A lone tryptophan lies among many charged and polar side chains in the largely helical site considered here. The target is a leucine rich repeat variant from Gammaproteobacteria, possibly one domain of a larger protein, and the binder is a 64-residue minibinder.

Target: MIDSAEDFKTLCKNEDDTTFAHQTAPIEVWTEILNTYPHLARCVAANKNIPDEIIERLSKNNDIDIRWKIATKRKLNRTIFERLAIDSDATIRHRIVCNPKVPRNILQQLSKDPDPMVASSAIRKLDT

Starting binder: MSYNEFLAELVKMADEGKSLEEIKAFADEYFKEYKLKKRRFKERIYQFIKEIVLGFDSVEFDDD

The two are predicted to dock like this:
């Protein structure tokens, strides 16, 4: 269990992503990390045990690579699917189309997307 | 060629039955011609190619 933001900072520097990928922490520790060390948001996003509130916060991050990592997760709630399905960047919307847990109503919405990669992929997935 | 035209050509090649290798080679020439060096951008294009050629089950997602 990660007990403090400074413990997490040390783990991120070690390059051993498998060590911290399954670590747990109280939500206030995740919140402290993101407030105190915003440059570590990529490391937080990689963790498989972050709570939905942290996933939602990271889904709003200005860095597309962080939002992309969130879009890759299978355990997204419907609110987060809806947010990422209207992301300003078509790459994020396309990642949502490809997510194996994407709700069908989101796929139907994305089948009419103005980006040809997103729309084509959504139409194909609806036909399967 | 524009980005949208590039994406449409990738889809067209996949619909014509071209192999994953052929389509990736075409994308690599596009990256070289337009001097596109950003690794994450290229990786996203390669994942799109894998999806349109091999299907959605072949695209890797996190297990969490």
């Amino acid at each position: 269990m990660i007990d403090s933001a400074e413990d997490f900072k040390t783990l991120c520097k070690n390059e051993d992503d498998t060590t911290f990928a399954h670590q747990t922490a109280p939500i206030e520790v995740w919140t402290e990390i993101l407030n105190t060390y915003p440059h570590l948001a990529r490391c937080v996003a990689a963790n498989k045990n972050i709570p939905d509130e942290i996933i939602e916060r990271l889904s709003k991050n200005n860095d597309i690579d962080i939002r992309w990592k969130i879009a890759t997760k299978r355990k997204l709630n419907r609110t987060i699917f809806e947010r990422l399905a209207i992301d300003s960047d078509a790459t994020i919307r396309h990642r949502i189309v490809c997510n194996p847990k994407v709700p069908r109503n989101i796929l139907q919405q994305l089948s009419k997307d103005p980006d040809p990669m997103v729309a084509s992929s959504a139409i194909r997935k609806l036909d399967t | 060629m524009s980005y949208n035209e590039f994406l449409a050509e990738l889809v067209k090649m996949a619909d014509e039955g071209k192999s994953l290798e052929e389509i990736k080679a075409f994308a690599d020439e596009y990256f070289k011609e337009y001097k596109l060096k950003k690794r994450r951008f290229k990786e996203r294009i390669y994942q799109f190619i894998k999806e349109i050629v091999l299907g959605f089950d072949s695209v890797e997602f996190d297990d969490d």

All structures and all gains or losses in binding are computed, and none has been checked by measurement. Each round alters the parent sequence, the best design so far. Replaced residues belong to the binder, and their contact partners to the target.

## Round 1

The replacements are Glu51 to Gln, Phe56 to Thr and Asp64 to Phe. Glu51, in helix 3, hydrogen bonds to His94 and Ser121. In the tail that follows, Phe56 rests against Cys98, Ser121, Arg124 and Lys125, while Asp64 grazes Arg74 and Lys75. The variant is predicted to bind worse and is dropped. It cannot be placed reliably on the target, so no single cause emerges.

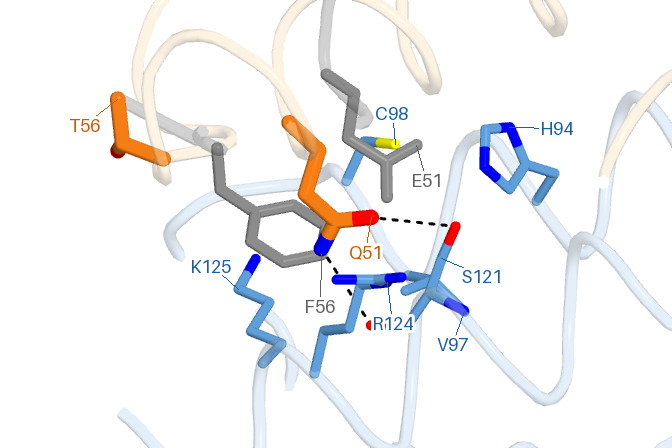
Glu51 to Gln and Phe56 to Thr near His94, Cys98 and Ser121, with old side chains gray, new ones orange and target residues blue. Throughout, dashed lines are the polar contacts of just the one model drawn; the text goes by what most predictions agree on, which may be fewer bonds.

## Round 2

Asp62 to Gln alters a tail residue that forms a salt bridge with Lys69 and backbone hydrogen bonds with Thr72 and Arg74. Predicted affinity is about the same, and the parent sequence stays. Gln62 gives up the salt bridge but keeps Thr72 and hydrogen bonds to Lys73 and the Ala46 backbone, which may be an even trade.

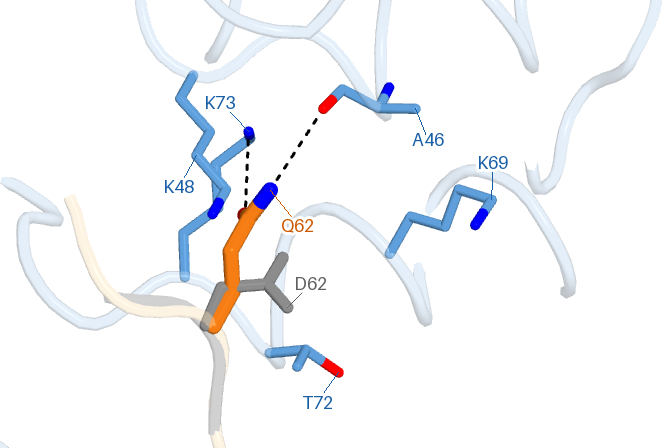
Asp62 to Gln beside Ala46, Lys69, Thr72 and Lys73.

## Round 3

Glu51 to Gln now comes alone, changing the partner of His94 and Ser121. The variant is expected to be a much stronger binder and becomes the parent sequence. Gln51 hydrogen bonds to His94 and Arg95 and lies against Cys98. The binder also shifts, bringing its Tyr3 to Asp89 and its Leu7 to Thr91. An amide can both donate and accept hydrogen bonds and is cheaper to bury than a carboxylate, which may favor this new seating.

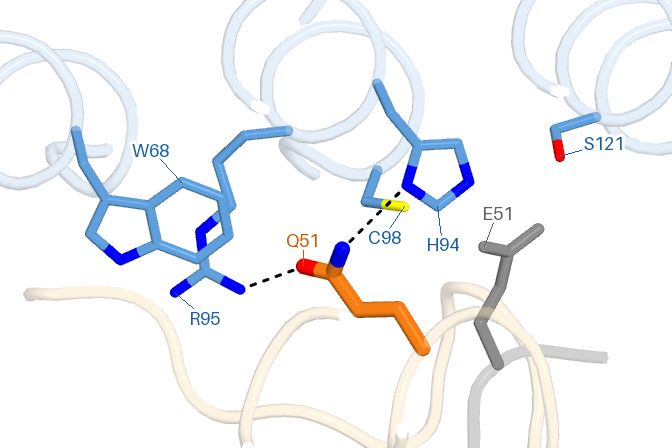
Glu51 to Gln among His94, Arg95, Cys98 and Ser121.

## Round 4

Tyr3 to Gln replaces the helix 1 residue that leans on Asp89 and hydrogen bonds to it. Predicted affinity decreases sharply, so Tyr3 stays. Gln3 only brushes Thr91, and the binder's Leu7 and Phe48 lose their hold on that threonine. The long, rigid tyrosine probably helps position helix 1.

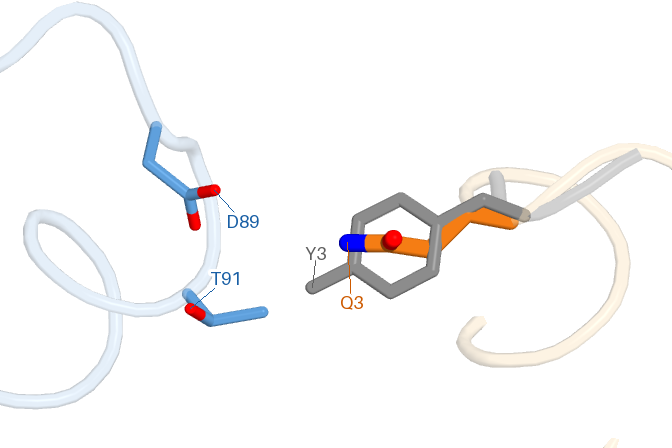
Tyr3 to Gln near Asp89 and Thr91.

## Round 5

This round combines Lys38 to Ala, Arg39 to Val and Val59 to Ala. Lys38, just before helix 3, forms salt bridges with the target's Asp63 and Asp65, though it sits near the like-charged Arg42. Arg39 pairs with Glu15 and Asp16, and Val59 lightly touches Arg95. The variant is predicted to bind far worse and is discarded. No dependable complex is found. Lost charge pairing is a plausible cause, but the replacements cannot be separated.

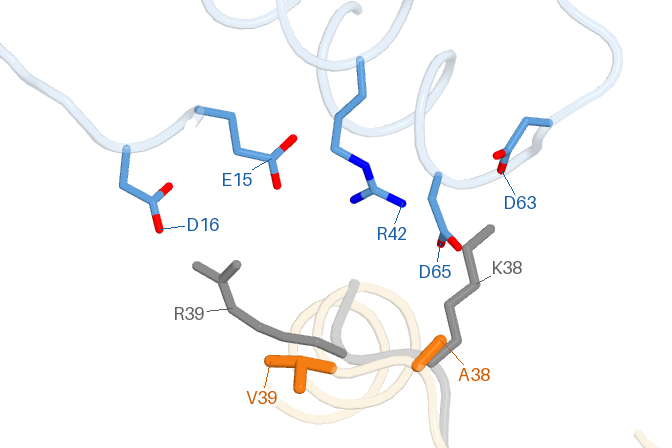
Lys38 to Ala and Arg39 to Val near the target's Glu15, Asp16, Asp63 and Asp65.

## Round 6

Glu60 to Lys reverses the charge of a tail residue whose backbone hydrogen bonds to Arg95. The variant scores above the parent sequence in predicted binding and takes its place. Lys60 itself hardly reaches Arg95, but the binder's Gln47 gains a hydrogen bond to it. The benefit may be indirect, since the lysine's own contacts do not explain it.

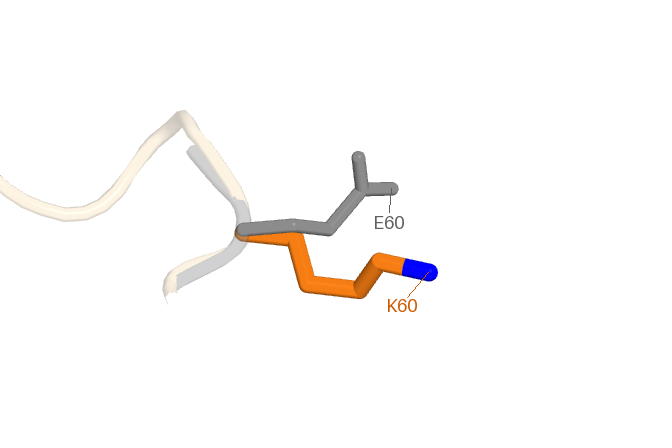
Glu60 to Lys, with no target residue close enough to draw.

## Round 7

Tyr3 to Lys is joined by Gln51 to Glu and Lys60 to Glu. Tyr3 holds Asp89, Gln51 meets His94, Arg95 and Cys98, and Lys60 skims Arg95. The result is expected to be a much weaker binder and is not kept. Lys3 leaves Asp89, and Glu51 returns to Ser121 and pairs with Arg124. The binder slides back toward its starting contacts, apparently undoing the earlier gains.

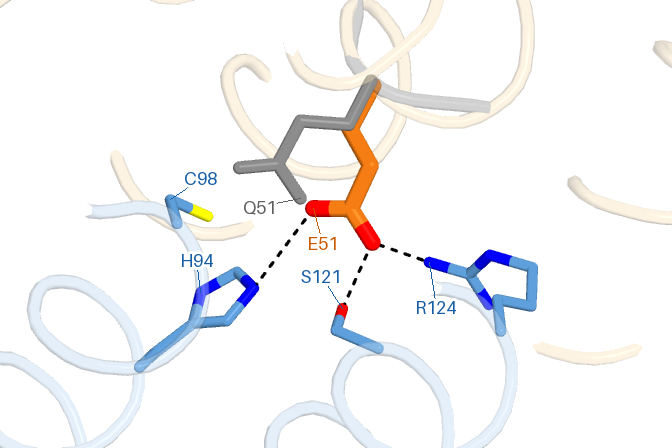
Gln51 to Glu among His94, Cys98, Ser121 and Arg124.

## Round 8

The replacements are Phe41 to Gln, Phe61 to Leu and Asp64 to Asn. Phe41 and Asp64 have marginal contacts with Asp65 and Arg74, respectively, whereas Phe61 nestles among Thr72, Arg95, Cys98, Asn99 and Pro100. Predicted affinity falls steeply, and the parent sequence stands. The variant has no trustworthy placement. Phe61 has the most contact to lose, though it is not tested alone here.

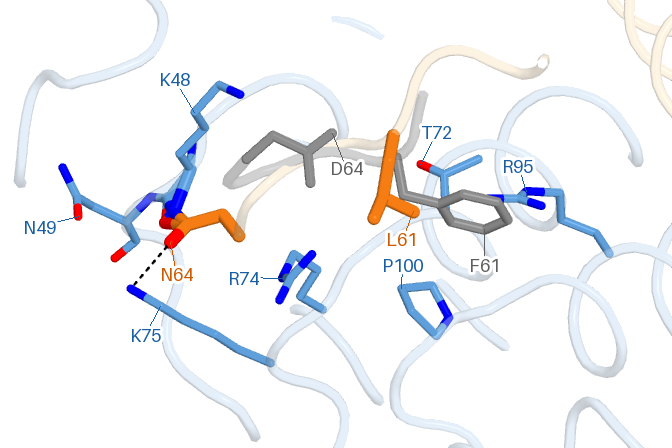
Phe61 to Leu and Asp64 to Asn near Thr72, Arg74, Arg95 and Pro100.

## Round 9

Lys60 to Leu puts a hydrophobic side chain where lysine scarcely touches Arg95. The variant is predicted to bind much worse, so lysine remains. Leu60 restores the backbone hydrogen bond to Arg95, while the binder's Gln47 loses its bond to that residue. These small changes hardly explain so large a drop, but they suggest that simply lacking glutamate's charge is not enough at position 60.

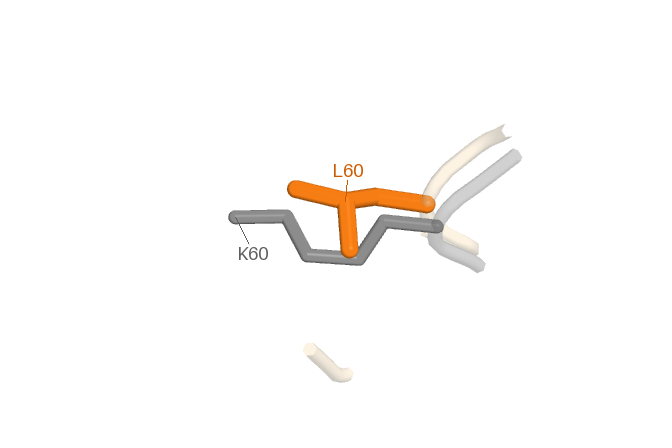
Lys60 to Leu, with no target residue within drawing distance.

## Round 10

Gln51 to Lys, Ile52 to Lys and Asp64 to Glu come together. Gln51 bonds to His94 and Arg95, Ile52 lies against Met117, and Asp64 grazes Arg74. In predicted binding the variant scores far below the parent sequence, which is retained. Its position on the target is uncertain. Lysines would plausibly be unwelcome beside a positive arginine and a nonpolar methionine.

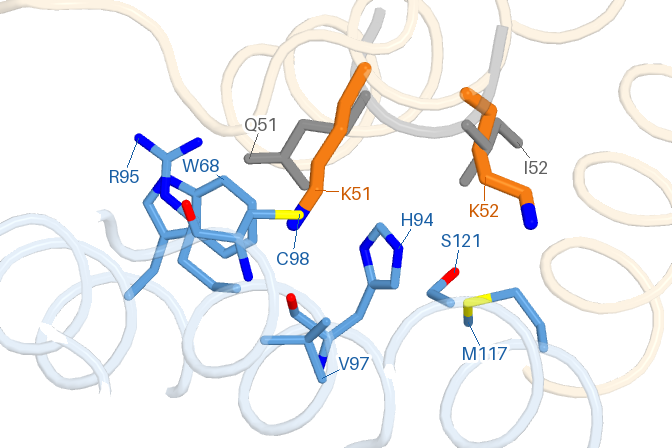
Gln51 to Lys and Ile52 to Lys facing His94, Arg95 and Met117.

## Round 11

Phe61 to Tyr adds a hydroxyl to the ring enclosed by Thr72, Arg95, Cys98, Asn99 and Pro100. Predicted affinity decreases, and phenylalanine stays. Tyr61 hydrogen bonds to the backbone of Cys98 and Asn99 but no longer packs against Arg95 or Cys98. The new bonds seem not to repay the disturbed fit.

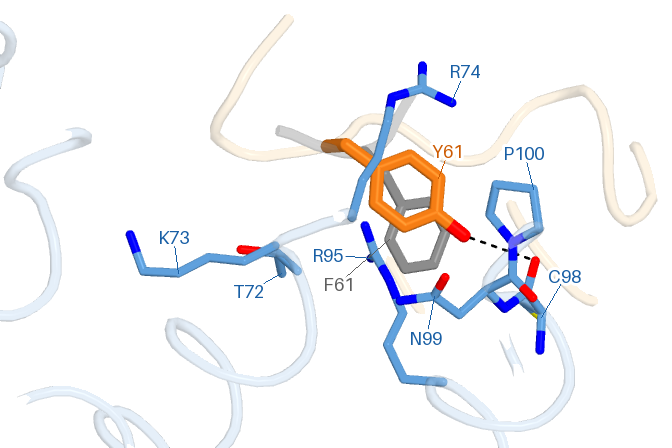
Phe61 to Tyr among Thr72, Arg95, Cys98, Asn99 and Pro100.

## Round 12

Here the replacements are Tyr3 to Leu, Phe41 to His and Phe61 to Ile. Tyr3 bonds to Asp89, Phe41 just reaches Asp65, and Phe61 fills the pocket by Pro100. The variant is expected to be a far weaker binder and is set aside. No credible arrangement emerges, perhaps because aromatic anchors at both ends of the binder are removed together.

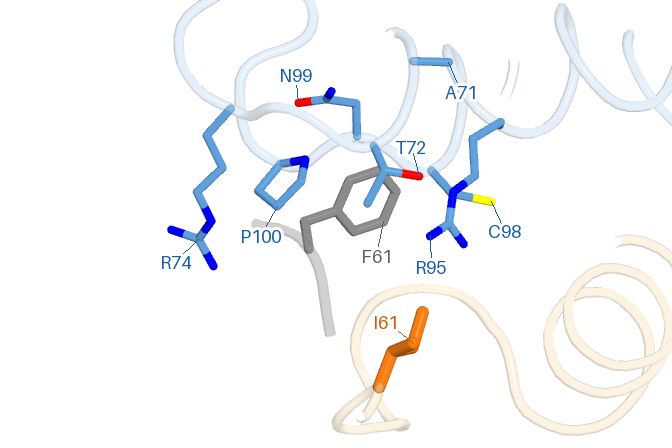
Phe61 to Ile near Thr72, Arg95, Cys98 and Pro100.

## Round 13

Arg40 to Tyr accompanies Gln51 to Glu and Phe56 to Pro. Arg40 presses against Asp65 and the like-charged Arg42, Gln51 bonds to His94 and Arg95, and Phe56 covers Cys98, Arg124 and Lys125. Predicted affinity is essentially unchanged, so the parent sequence is kept. Tyr40 meets Glu15, Arg42 and Asp65 without the repulsion, and Pro56 retains Cys98. Glu51 keeps His94 and forms a salt bridge with Arg95. Glutamate thus seems tolerable in this company, although gains and losses may be cancelling.

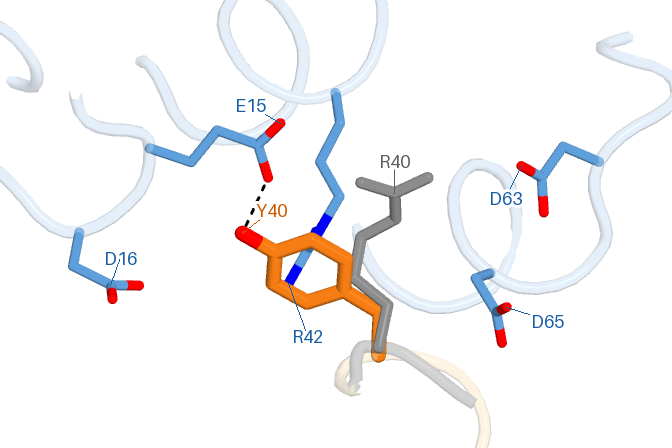
Arg40 to Tyr beside Glu15, Arg42 and Asp65.

## Round 14

Phe56 to Leu removes the ring lying across Cys98, Arg124 and Lys125. The variant is predicted to bind far worse and is not adopted. Leu56 keeps Cys98 and Lys125 and exchanges Arg124 for Ser121, while the binder's Gln47 loses Arg95. The smaller side chain may cover this patch less well in the present tail, but the contacts explain the size of the loss poorly.

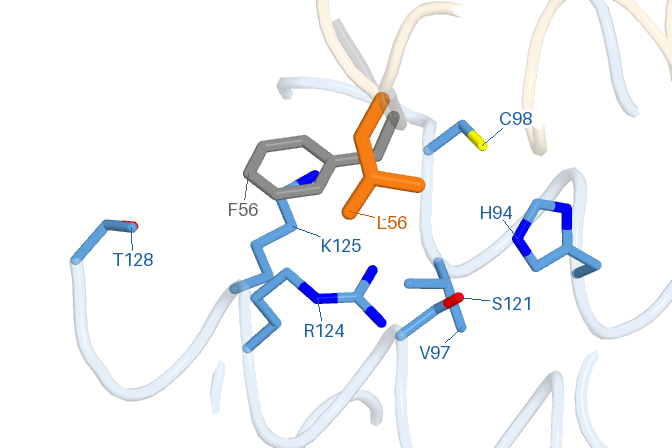
Phe56 to Leu against Cys98, Ser121, Arg124 and Lys125.

## Round 15

This variant carries Tyr3 to His, Phe41 to Tyr and Asp63 to Ser. Tyr3 engages Asp89, while Phe41 brushes Asp65 and the binder's Asp63 brushes Lys48 and Arg74. Predicted affinity drops heavily, leaving the parent sequence in place. None of the new residues holds a lasting contact, and the binder's Leu7 and Phe48 leave Thr91. The resemblance to round 4 points toward the loss of Tyr3.

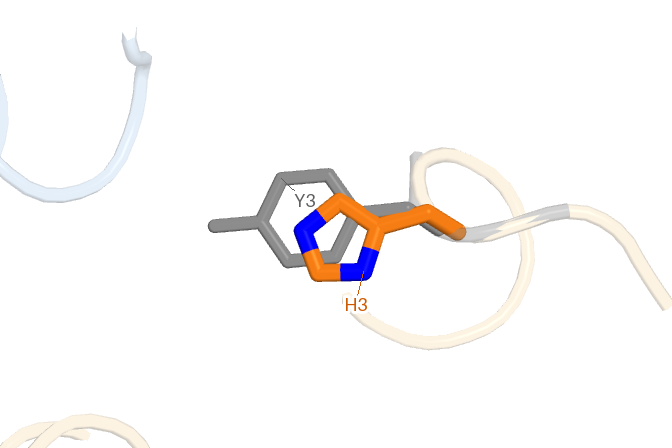
Tyr3 to His, with no target residue near enough to show.

## Round 16

The replacements are Lys38 to Asp, Phe56 to Leu and Lys60 to Pro. Lys38 pairs with the target's Asp63 and Asp65, Phe56 covers Cys98, Arg124 and Lys125, and Lys60 grazes Arg95. The variant is expected to be a stronger binder and becomes the parent sequence.

Asp38 loses the salt bridges and sits near the like-charged Asp65, while Leu56 makes the same contacts as in round 14. Arg95 now bonds to the binder backbone at Val59 and Pro60, and the binder's Gln47 turns to Trp68, the site's tryptophan. Proline may stiffen the tail in a useful shape, but no replacement can take the credit alone. Leu56, so costly by itself, evidently depends on its context.

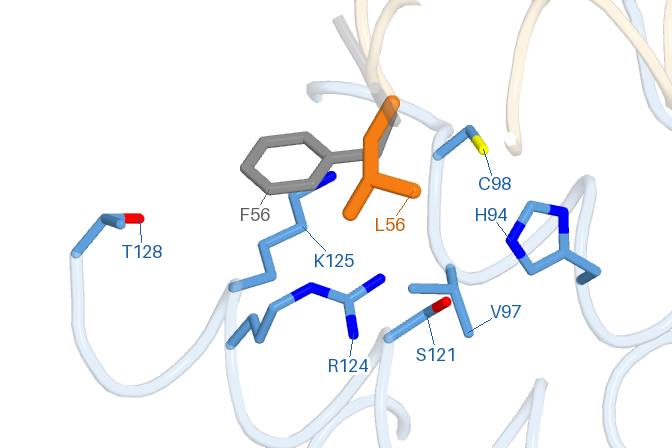
Phe56 to Leu near His94, Cys98, Ser121 and Lys125.

## Round 17

Phe61 to Leu shrinks the residue held by Thr72, Arg74, Arg95, Cys98, Asn99 and Pro100. The variant is predicted to bind worse, so Phe61 is retained. Leu61 reaches only Arg74 and Pro100, and the binder's Pro60 loses its bond to Arg95. Leucine is probably too small and the wrong shape for a pocket that suits a flat ring.

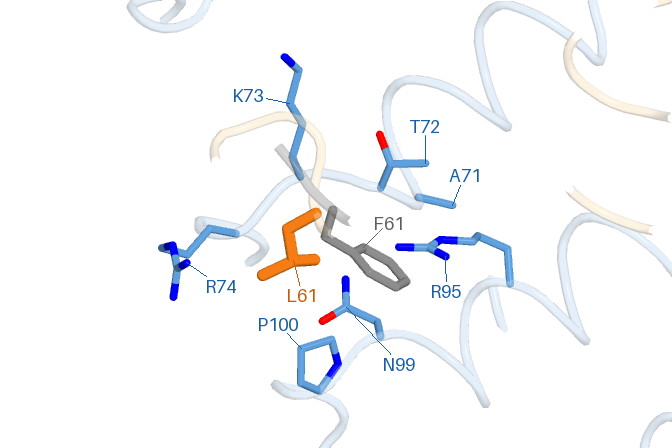
Phe61 to Leu among Thr72, Arg74, Arg95 and Pro100.

## What the target wants

The best design comes from round 16. It carries Lys38 to Asp, Glu51 to Gln, Phe56 to Leu and Glu60 to Pro, and is predicted to bind far better than the start, with a confidently modelled interface.

Final binder: MSYNEFLAELVKMADEGKSLEEIKAFADEYFKEYKLKDRRFKERIYQFIKQIVLGLDSVPFDDD

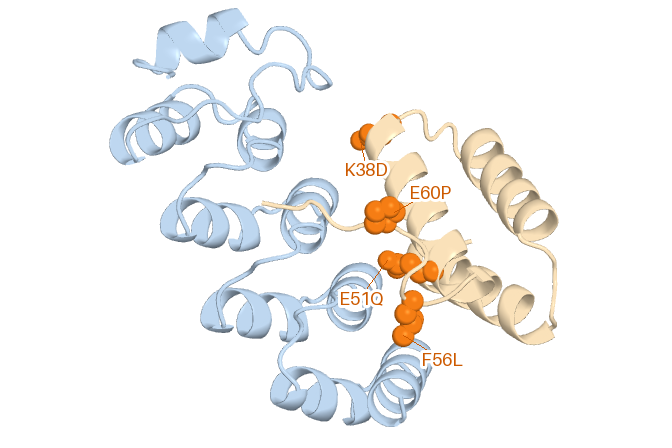
The final complex, with the target pale blue, the binder pale orange and side chains that differ from the start as orange spheres.

The predictions favor tyrosine at binder position 3 against the target's Asp89, glutamine at 51 for His94 and Arg95, and phenylalanine at 61 in the pocket between Thr72 and Pro100. These have the clearest support from single replacements, although glutamate at 51 is tolerated in one combination.

Around them, the binder's nonpolar Leu7, Val11, Phe48 and Ile52 cover the target's Thr91 and Met117. Its Arg39, Arg40 and Arg44 meet the acidic Glu15, Asp16 and Asp65, its Gln47 meets Trp68, and its acidic tail faces Lys69 and Arg74. Most of these contacts are not tested individually.

The predictions argue against giving up Tyr3, changing Phe61 to tyrosine or an aliphatic residue, placing leucine at 60, or putting lysines at 51 and 52 together. At position 60 they favor lysine over glutamate, and they favor proline there and leucine at 56 only as a set with Asp38.